Interviewer: What surface does this nanobody cover?

Designer: A patch of helix, strand and loop on a VOC domain-containing protein from Alphaproteobacteria, which it meets with CDR2 and CDR3. Structures and outcomes here are all computed predictions, not measurements.

Interviewer: The target sequence is: MIGYVMVGTNDIKQSLKLYDKILPFAGMKKIESTSDYVGYASIFSDDEKITFYITKPYNGKNATFGNGSMIAFLCQDKQSVDNFHRIGLENGAKDEGAPGFRPGYEDYFSYLRDFDGNKICAYYELSK

The starting binder is: QVQLVESGGGSVQAGGSLRLSCAASGSISDFEVVAWFRQAPGKGREGVAVIYYGALTYDAVKGRFTISQDNAKNTLYLQMNSLKPEDTAMYYCAAVKEVDLYSLFVKPGAYDYWGQGTQVTVSS

Predicted starting complex, target first:
């Protein structure tokens, strides 16, 4: 079980403007905000447990995105995946794969890169 | 001052459908969050569905219930399909104009405006 995930940023104010707009479509809400990090939790949670962080790197060096790393956010329907992607593009994310099905998979995916190059996915599980 | 009034409750057999409405006396689009809660006998109020940017449903009713709103009619809806006896409860609409940073939407205390409720009874 993963407790939480962190992604690094070089500009927390810029990064949170993006994530504040897209994470609600994945059922997440900002619940903690400091000059050094921002934390997001499930809107269905009753315990304030943060599972996703945006942070300045602890070692004080520039944030990097790590080639091959990706964070996937689960959505409840295809419309939420579409909105996550569209609103992400409108708020400065880069397109990394338009919403759609992929050969060999039943699930519905979209992909973005944030301002720091972190790859993020929104997806909906049709088989679930 | 905005008032919320639920309607559309009633009795239905298991497997049936109902559509609840929540009429707002003011502009429903002014609310950052709108939601449906329910309260079964002897239990607390529990979240059913919420609109926060997108429409979201809680696990207990996922795939069976759909929340929506019609801003032109100032009305929030809950479409309830494949009803089960455990869905028997008083159903409430709730809203808040601005979300606090630390608010949890599962908690009734996050909401400033409440309707009086409409009863849904599902028989076997």
């Amino acid at each position: 079980m993963i407790g939480y995930v962190m992604v690094g940023t070089n500009d927390i104010k810029q990064s949170l403007k993006l994530y504040d707009k897209i994470l609600p479509f994945a059922g997440m809400k900002k619940i903690e905000s400091t000059s050094d990090y921002v934390g997001y939790a499930s809107i269905f949670s009753d315990d304030e447990k943060i599972t996703f962080y945006i942070t300045k790197p602890y070692n004080g060096k520039n944030a990097t995105f790590g080639n091959g790393s990706m964070i996937a956010f689960l959505c409840q329907d295809k419309q939420s995946v579409d909105n996550f992607h569209r609103i992400g593009l409108e708020n400065g994310a880069k397109d990394e794969g338009a919403p759609g099905f992929r050969p060999g998979y039943e699930d519905y995916f979209s992909y973005l890169r944030d301002f720091d190059g972190n790859k993020i996915c929104a997806y909906y599980e049709l088989s679930k | 001052q905005v008032q919320l009034v639920e309607s559309g409750g009633g009795s239905v057999q298991a497997g049936g459908s109902l559509r609840l409405s929540c009429a707002a006396s003011g502009s429903i689009s002014d609310f950052e969050v709108v939601a449906w809660f329910r309260q079964a006998p002897g239990k607390g109020r529990e979240g059913v569905a919420v609109i926060y940017y997108g429409a979201l449903t809680y696990d207990a009713v996922k795939g069976r219930f759909t929340i929506s709103q019609d801003n032109a009619k100032n009305t929030l809806y809950l479409q309830m399909n494949s009803l089960k006896p455990e869905d028997t409860a008083m159903y409430y609409c709730a809203a808040v104009k601005e979300v606090d940073l630390y608010s949890l939407f599962v908690k009734p205390g996050a909401y400033d405006y409440w309707g009086q409720g409409t009863q849904v009874t599902v028989s076997s």

Numbering runs sequentially along each chain, without an antibody scheme. Is the Leu104Trp and Val106Ala variant predicted to bind more strongly?

Designer: No, more weakly. In the starting CDR3, Leu104 rests against the target's Asp46 and Glu48, and Val106 against Phe44, Ser45 and Asp46. The variant has no dependable pose to explain the loss.

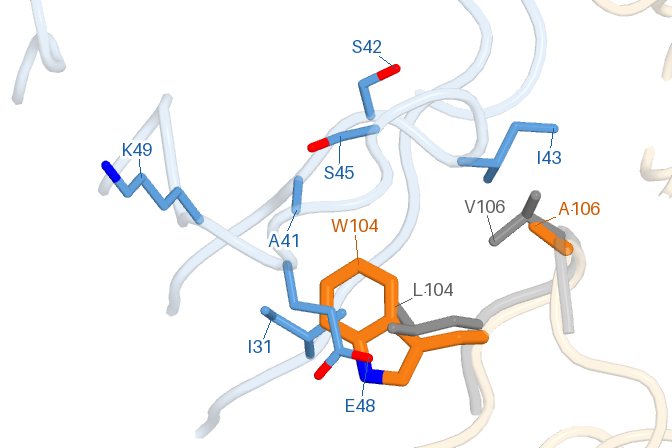
Leu104Trp and Val106Ala near target Ile31, Ile43 and Glu48, with old side chains gray, new ones orange and target residues blue. These views use one predicted model apiece and draw its polar contacts as dashes; a bond that most other predictions lack is treated as absent in the text.

Interviewer: Should Leu101Ile with Leu104Trp keep, gain or lose binding?

Designer: It is expected to lose a great deal. The binder's Leu101 lies against target Lys30 and Ile31, its backbone hydrogen-bonded to Lys29. Isoleucine branches closer to the backbone and might disturb that bond, but the pose is uncertain.

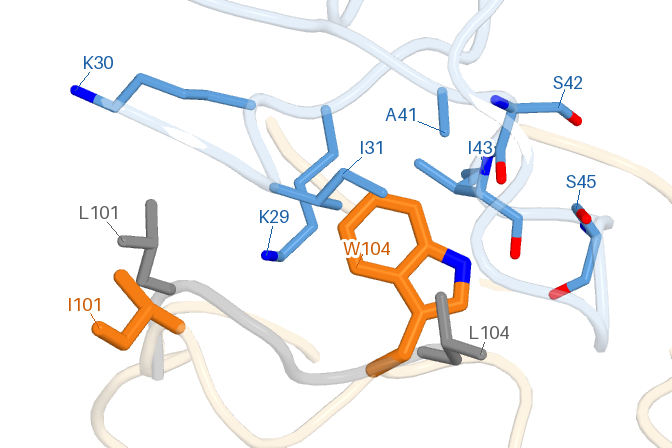
Leu101Ile and Leu104Trp overlaid on the earlier pose, near target Lys29, Lys30 and Ile31.

Interviewer: Would I regret ordering Thr57Asn with Leu101Tyr?

Designer: Probably; predicted binding falls sharply. Both positions make backbone hydrogen bonds, Thr57 in CDR2 to target Gln76 and Leu101 to Lys29. New side chains could unsettle either, though no reliable placement emerges.

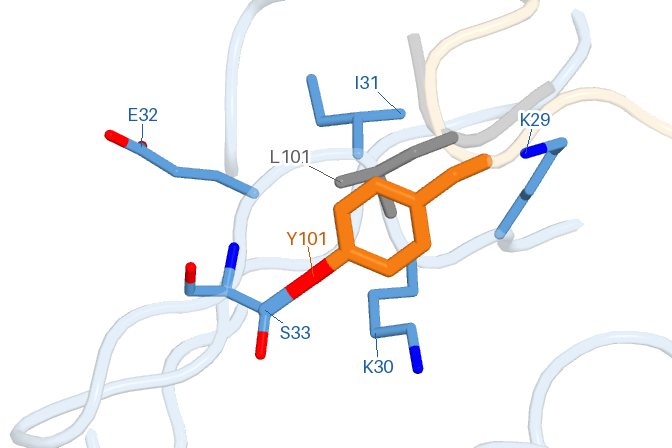
Leu101Tyr beside target Lys29 through Ser33.

Interviewer: Does Tyr52Arg with Val99Ser strengthen binding?

Designer: No, it appears far weaker, with no settled pose. The binder's Tyr52 and Val99 both touch target Lys29, and Tyr52 also meets Pro24. Putting positive charge near a lysine while removing nonpolar contact may be costly.

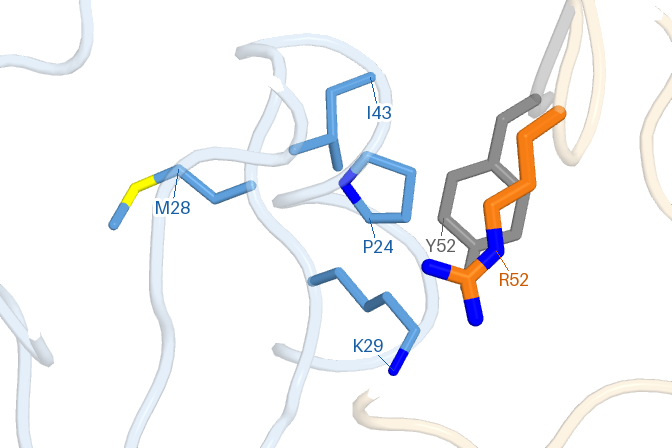
Tyr52Arg overlaid on the earlier pose, near target Pro24 and Lys29.

Interviewer: What is expected of Leu56Phe with Val106Phe?

Designer: A large predicted loss. Leu56 sits against the target's Gly27, Ile43, Phe44 and Gln76, and Val106 also touches Phe44. Two added rings may crowd that loop, although the model cannot place the variant with confidence.

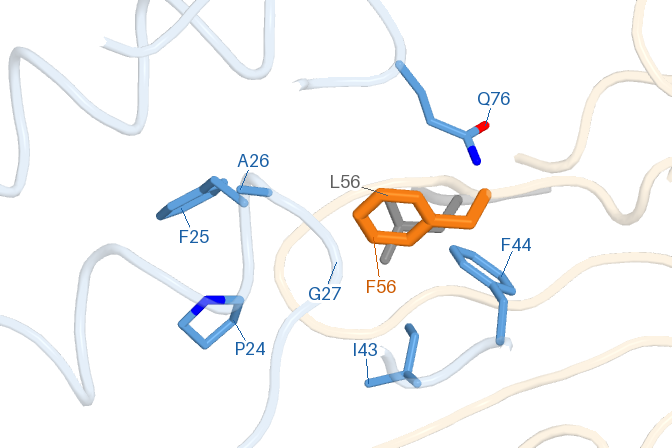
Leu56Phe near target Gly27, Ile43, Phe44 and Gln76.

Interviewer: Would ordering Gly54Tyr, Leu104Trp and Phe105Leu together be a mistake?

Designer: No, predicted binding improves, and this becomes the working design. Gly54 only grazes target Phe25, whereas tyrosine packs against it and hydrogen-bonds to Asp77 and Ser80. Trp104 gives up Asp46 but spreads its broad ring across Ile31, Ala41, Ser45, Glu48 and Lys49. Leu105 keeps the contacts with Lys29 and Ile43.

Elsewhere in the binder, Lys107 gains a salt bridge to Glu48 and Tyr53 leaves Phe25. The added aromatics plausibly help, but no substitution is isolated.

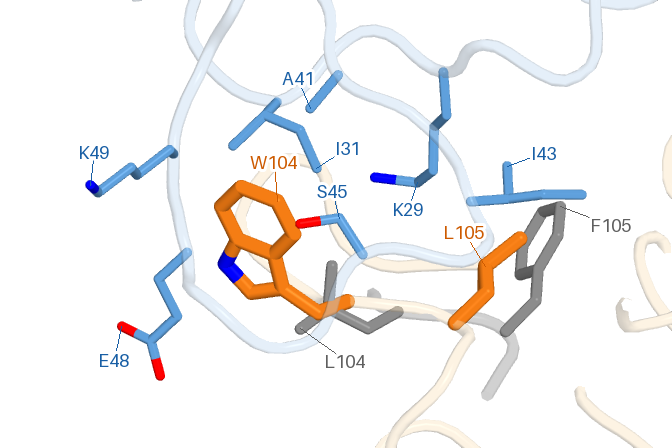
Leu104Trp and Phe105Leu near target Lys29, Ile31, Ile43 and Glu48.

Interviewer: Is Ala55Leu with Leu56Met predicted to bind more tightly?

Designer: No, much more weakly. Ala55 just brushes target Gln76, while Leu56 fits against Ile43, Phe44 and Gln76. Longer side chains may suit this spot poorly, but there is no trustworthy pose to check.

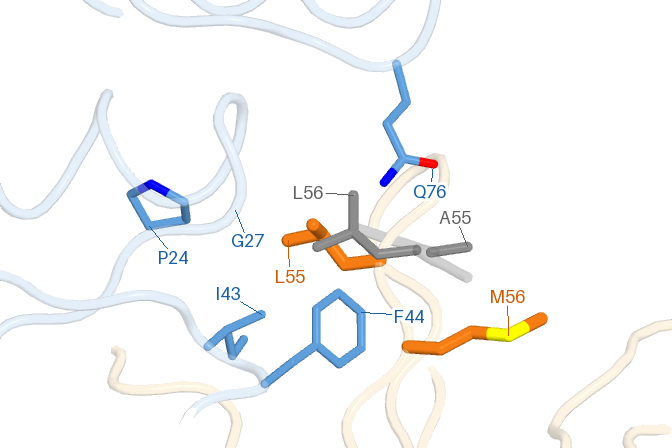
Ala55Leu and Leu56Met near target Ile43, Phe44 and Gln76.

Interviewer: Do Thr57Asp and Leu101Arg gain or lose binding?

Designer: They are expected to lose heavily, and the placement becomes unclear. Charges replace Thr57, bonded to target Gln76, and Leu101, which now touches Lys30, Ile31 and Glu32. Arginine might pair with Glu32, but could equally clash with the nearby lysines.

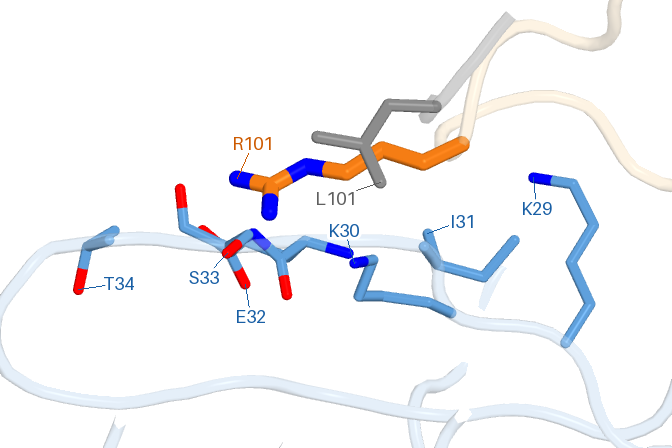
Leu101Arg overlaid on the earlier pose, beside target Lys29 through Glu32.

Interviewer: Would I be sorry to order Val34Leu with Val106Ala?

Designer: No, modelled binding improves, so both join the working design. Position 34, in CDR1, has no consistent target contact before or after. Ala106 keeps the backbone hydrogen bond to target Ile43 and the contact with Phe44, but drops Ser45, while the binder's Tyr52 leaves Pro24. These contacts don't explain the gain.

Trp104 and Ala106 fare worse as a pair in the starting binder, so their effect seems to depend on the surrounding sequence.

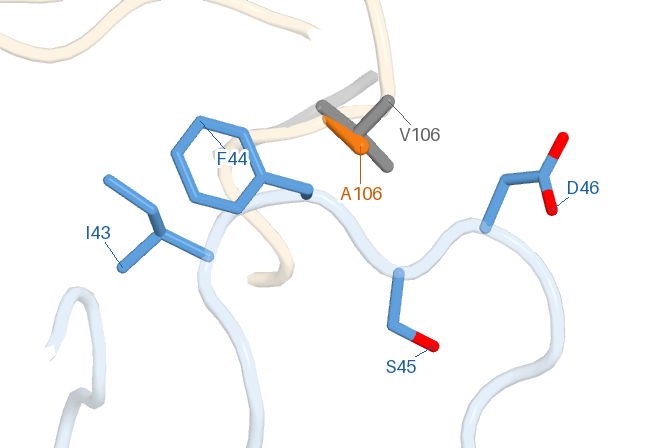
Val106Ala beside target Ile43 through Asp46.

Interviewer: Does Tyr58Met with Trp104Ile bind more strongly?

Designer: No, the prediction is far weaker. Met58 still touches target Phe44, as tyrosine does. Ile104 holds Ile31 and Glu48 but loses Ala41, Ser45, Lys49 and Ile50, and the binder's Lys107 stops packing against Glu48. Losing tryptophan's reach is the likelier cause, though CDR2 contacts shift too.

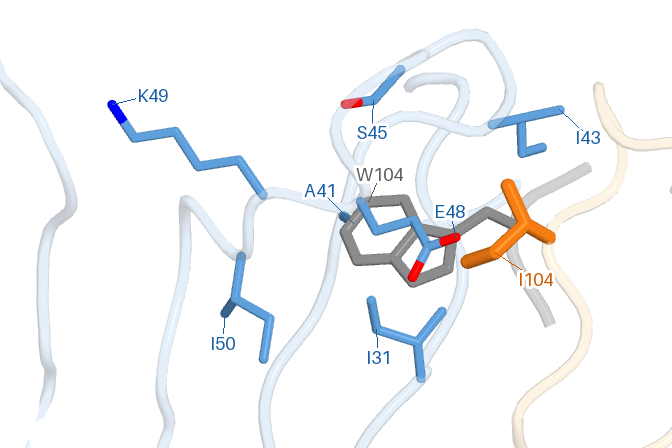
Trp104Ile near target Ile31, Ala41, Glu48 and Lys49.

Interviewer: Which way does binding go with Ala55Pro and Tyr102Ser?

Designer: A large gain is predicted, and the working design takes both. Pro55 loses alanine's faint touch on target Gln76, and Ser102 only skims Lys29 and Ile31, where tyrosine leans on Ile31 and Glu32.

The new contacts lie elsewhere: the binder's Tyr52 meets Pro24 and Ile43, and Tyr54 reaches Gln79, although Leu56 leaves Ile43 and Trp104 leaves Ser45. Proline may stiffen CDR2 in a useful shape, or serine may let CDR3 settle.

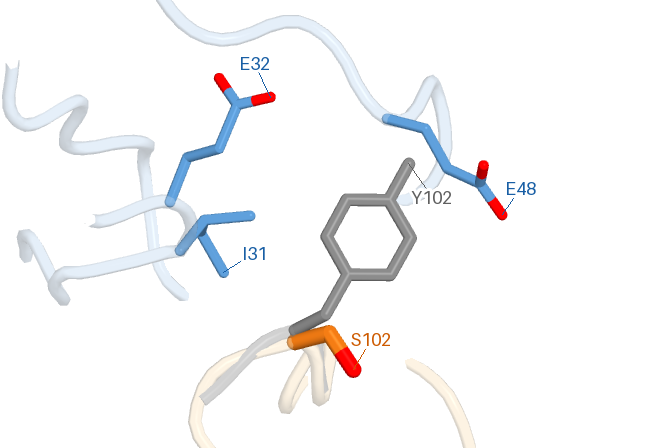
Tyr102Ser near target Ile31, Glu32 and Glu48.

Interviewer: Is Leu56His with Asp100Tyr and Leu101Val an order I'd regret?

Designer: Probably; computed binding is much worse. His56 keeps target Phe44 and trades Gln76 for Ile43 and a hydrogen bond to the Pro24 backbone. Positions 100 and 101 keep their backbone bonds to Lys29, and Val101 adds Glu32. The binder's Tyr54 swaps its Ser80 bond for one to Gln79. With so much retained or gained, the contacts leave the drop unexplained.

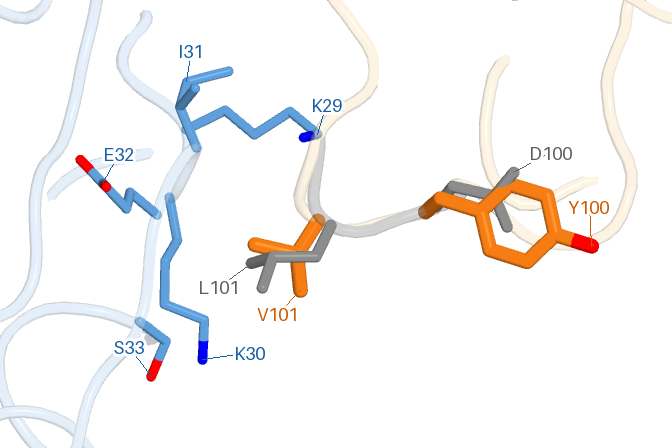
Asp100Tyr and Leu101Val beside target Lys29 through Ser33.

Interviewer: Do Tyr54Gly, Leu56Val and Leu105Ala make a stronger binder?

Designer: No, it is predicted to be far weaker and has no convincing pose. All three shrink contacting side chains: Tyr54 on the target's Phe25 and the stretch around Ser80, Leu56 on Phe44 and Gln76, and Leu105 on Lys29 and Ile43. Too much packing presumably disappears.

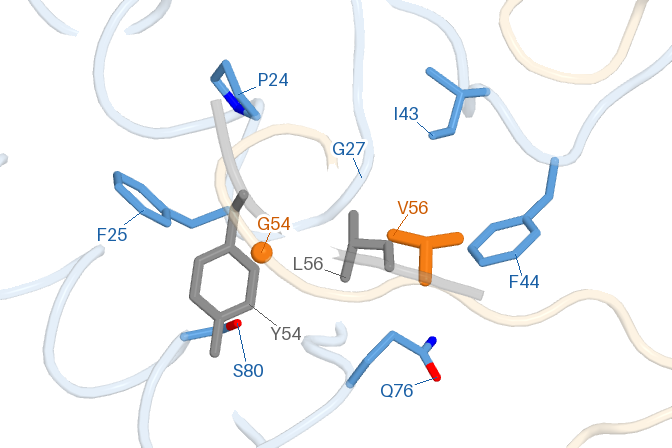
Tyr54Gly and Leu56Val near target Phe25, Phe44, Gln76 and Ser80.

Interviewer: Should Tyr54Gly with Ser103Tyr keep its hold?

Designer: A steep loss is expected. Glycine gives up tyrosine's packing on target Phe25 and Gln79 and its hydrogen bonds to Asp77 and Ser80. Tyr103 preserves serine's backbone bond to Lys29. That points toward position 54, without clearing the other substitution.

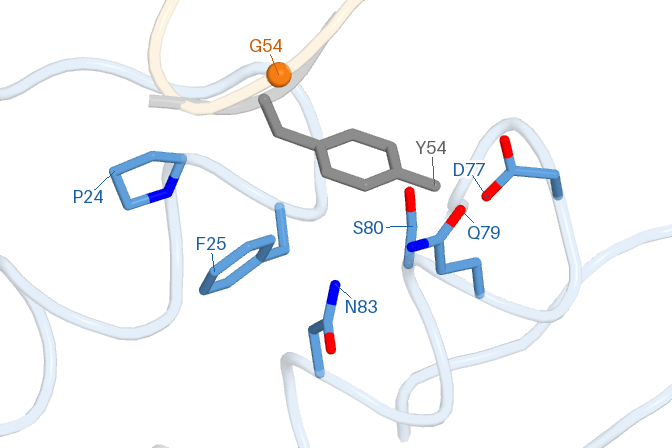
Tyr54Gly near target Phe25, Asp77, Gln79 and Ser80.

Interviewer: Would I regret Asp100Trp, Ser103Asp and Ala106Leu?

Designer: Probably; predicted binding drops a long way. All three positions bond through their backbones, Asp100 and Ser103 to target Lys29 and Ala106 to Ile43. Added bulk or relocated charge might distort CDR3, but the pose is too doubtful to say.

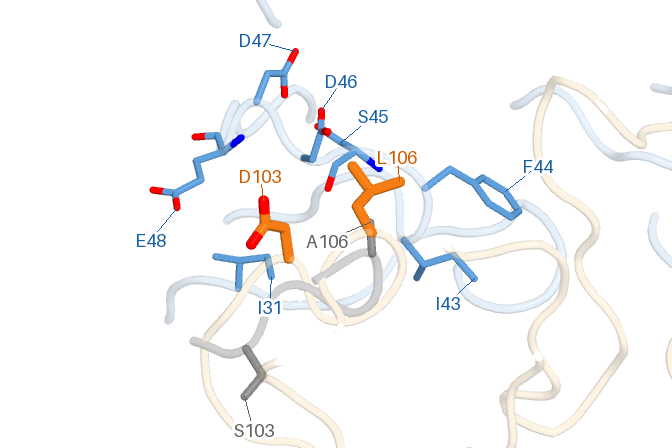
Ser103Asp and Ala106Leu overlaid on the earlier pose, near target Ile31, Ile43 and Phe44.

Interviewer: Is binding stronger with Tyr52Lys, Val99Ile and Ser103Lys?

Designer: No, it appears much weaker, without a reliable placement. All three original residues contact target Lys29, and Tyr52 also meets Pro24 and Ile43. Two new lysines there could bring charge repulsion.

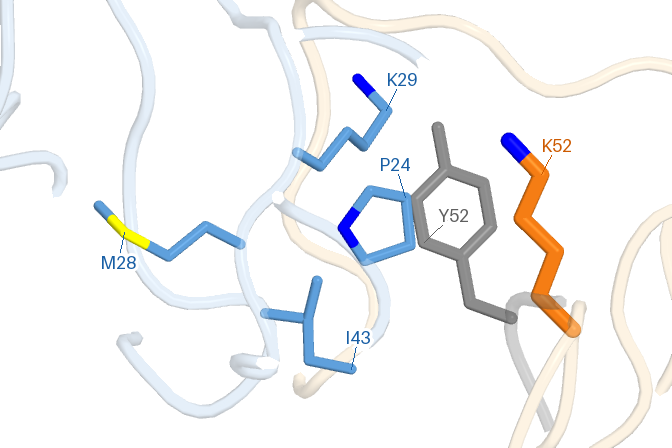
Tyr52Lys overlaid on the earlier pose, near target Pro24, Lys29 and Ile43.

Interviewer: Which design comes out best overall?

Designer: The one carrying Val34Leu, Gly54Tyr, Ala55Pro, Tyr102Ser, Leu104Trp, Phe105Leu and Val106Ala. It is predicted to bind far better than the start, with a confidently modelled interface.

Its sequence is: QVQLVESGGGSVQAGGSLRLSCAASGSISDFEVLAWFRQAPGKGREGVAVIYYYPLTYDAVKGRFTISQDNAKNTLYLQMNSLKPEDTAMYYCAAVKEVDLSSWLAKPGAYDYWGQGTQVTVSS

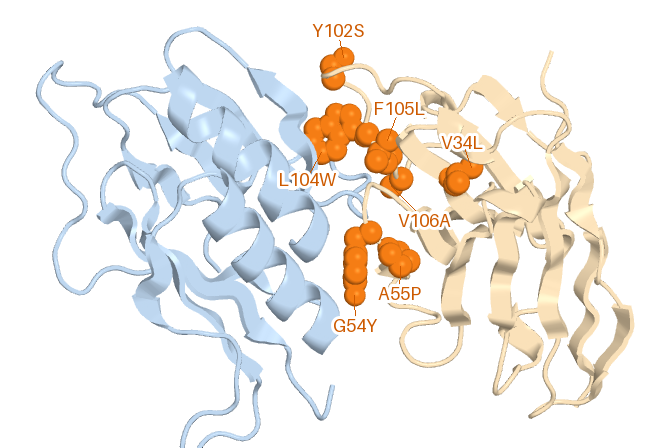
The final complex, target pale blue and binder pale orange, with side chains that differ from the start as orange spheres.

Interviewer: So what does this target want from a binder?

Designer: In CDR2, the predictions favor aromatic side chains: Tyr52 against the target's Pro24, Lys29 and Ile43, Tyr53 on Pro24, Tyr58 on Phe44, and Tyr54 packing on Phe25 while bonding to Asp77 and Ser80. Pro55 fits between them, with Leu56 on Phe44 and Thr57 bonded to Gln76.

In CDR3, they favor backbone bonds from Asp100, Leu101 and Ser103 to target Lys29, and from Ala106 to Ile43. Val99, Leu101 and Leu105 supply nonpolar packing, Trp104 spans Ile31 to Lys49, and Lys107 pairs with Glu48. Small residues suffice at 102 and 106.

They disfavor variants that add positive charge near target Lys29, replace the binder's Leu56 or Leu101, or shrink Tyr54 or Trp104. Every substitution comes in combination, so these preferences for individual positions remain inferences.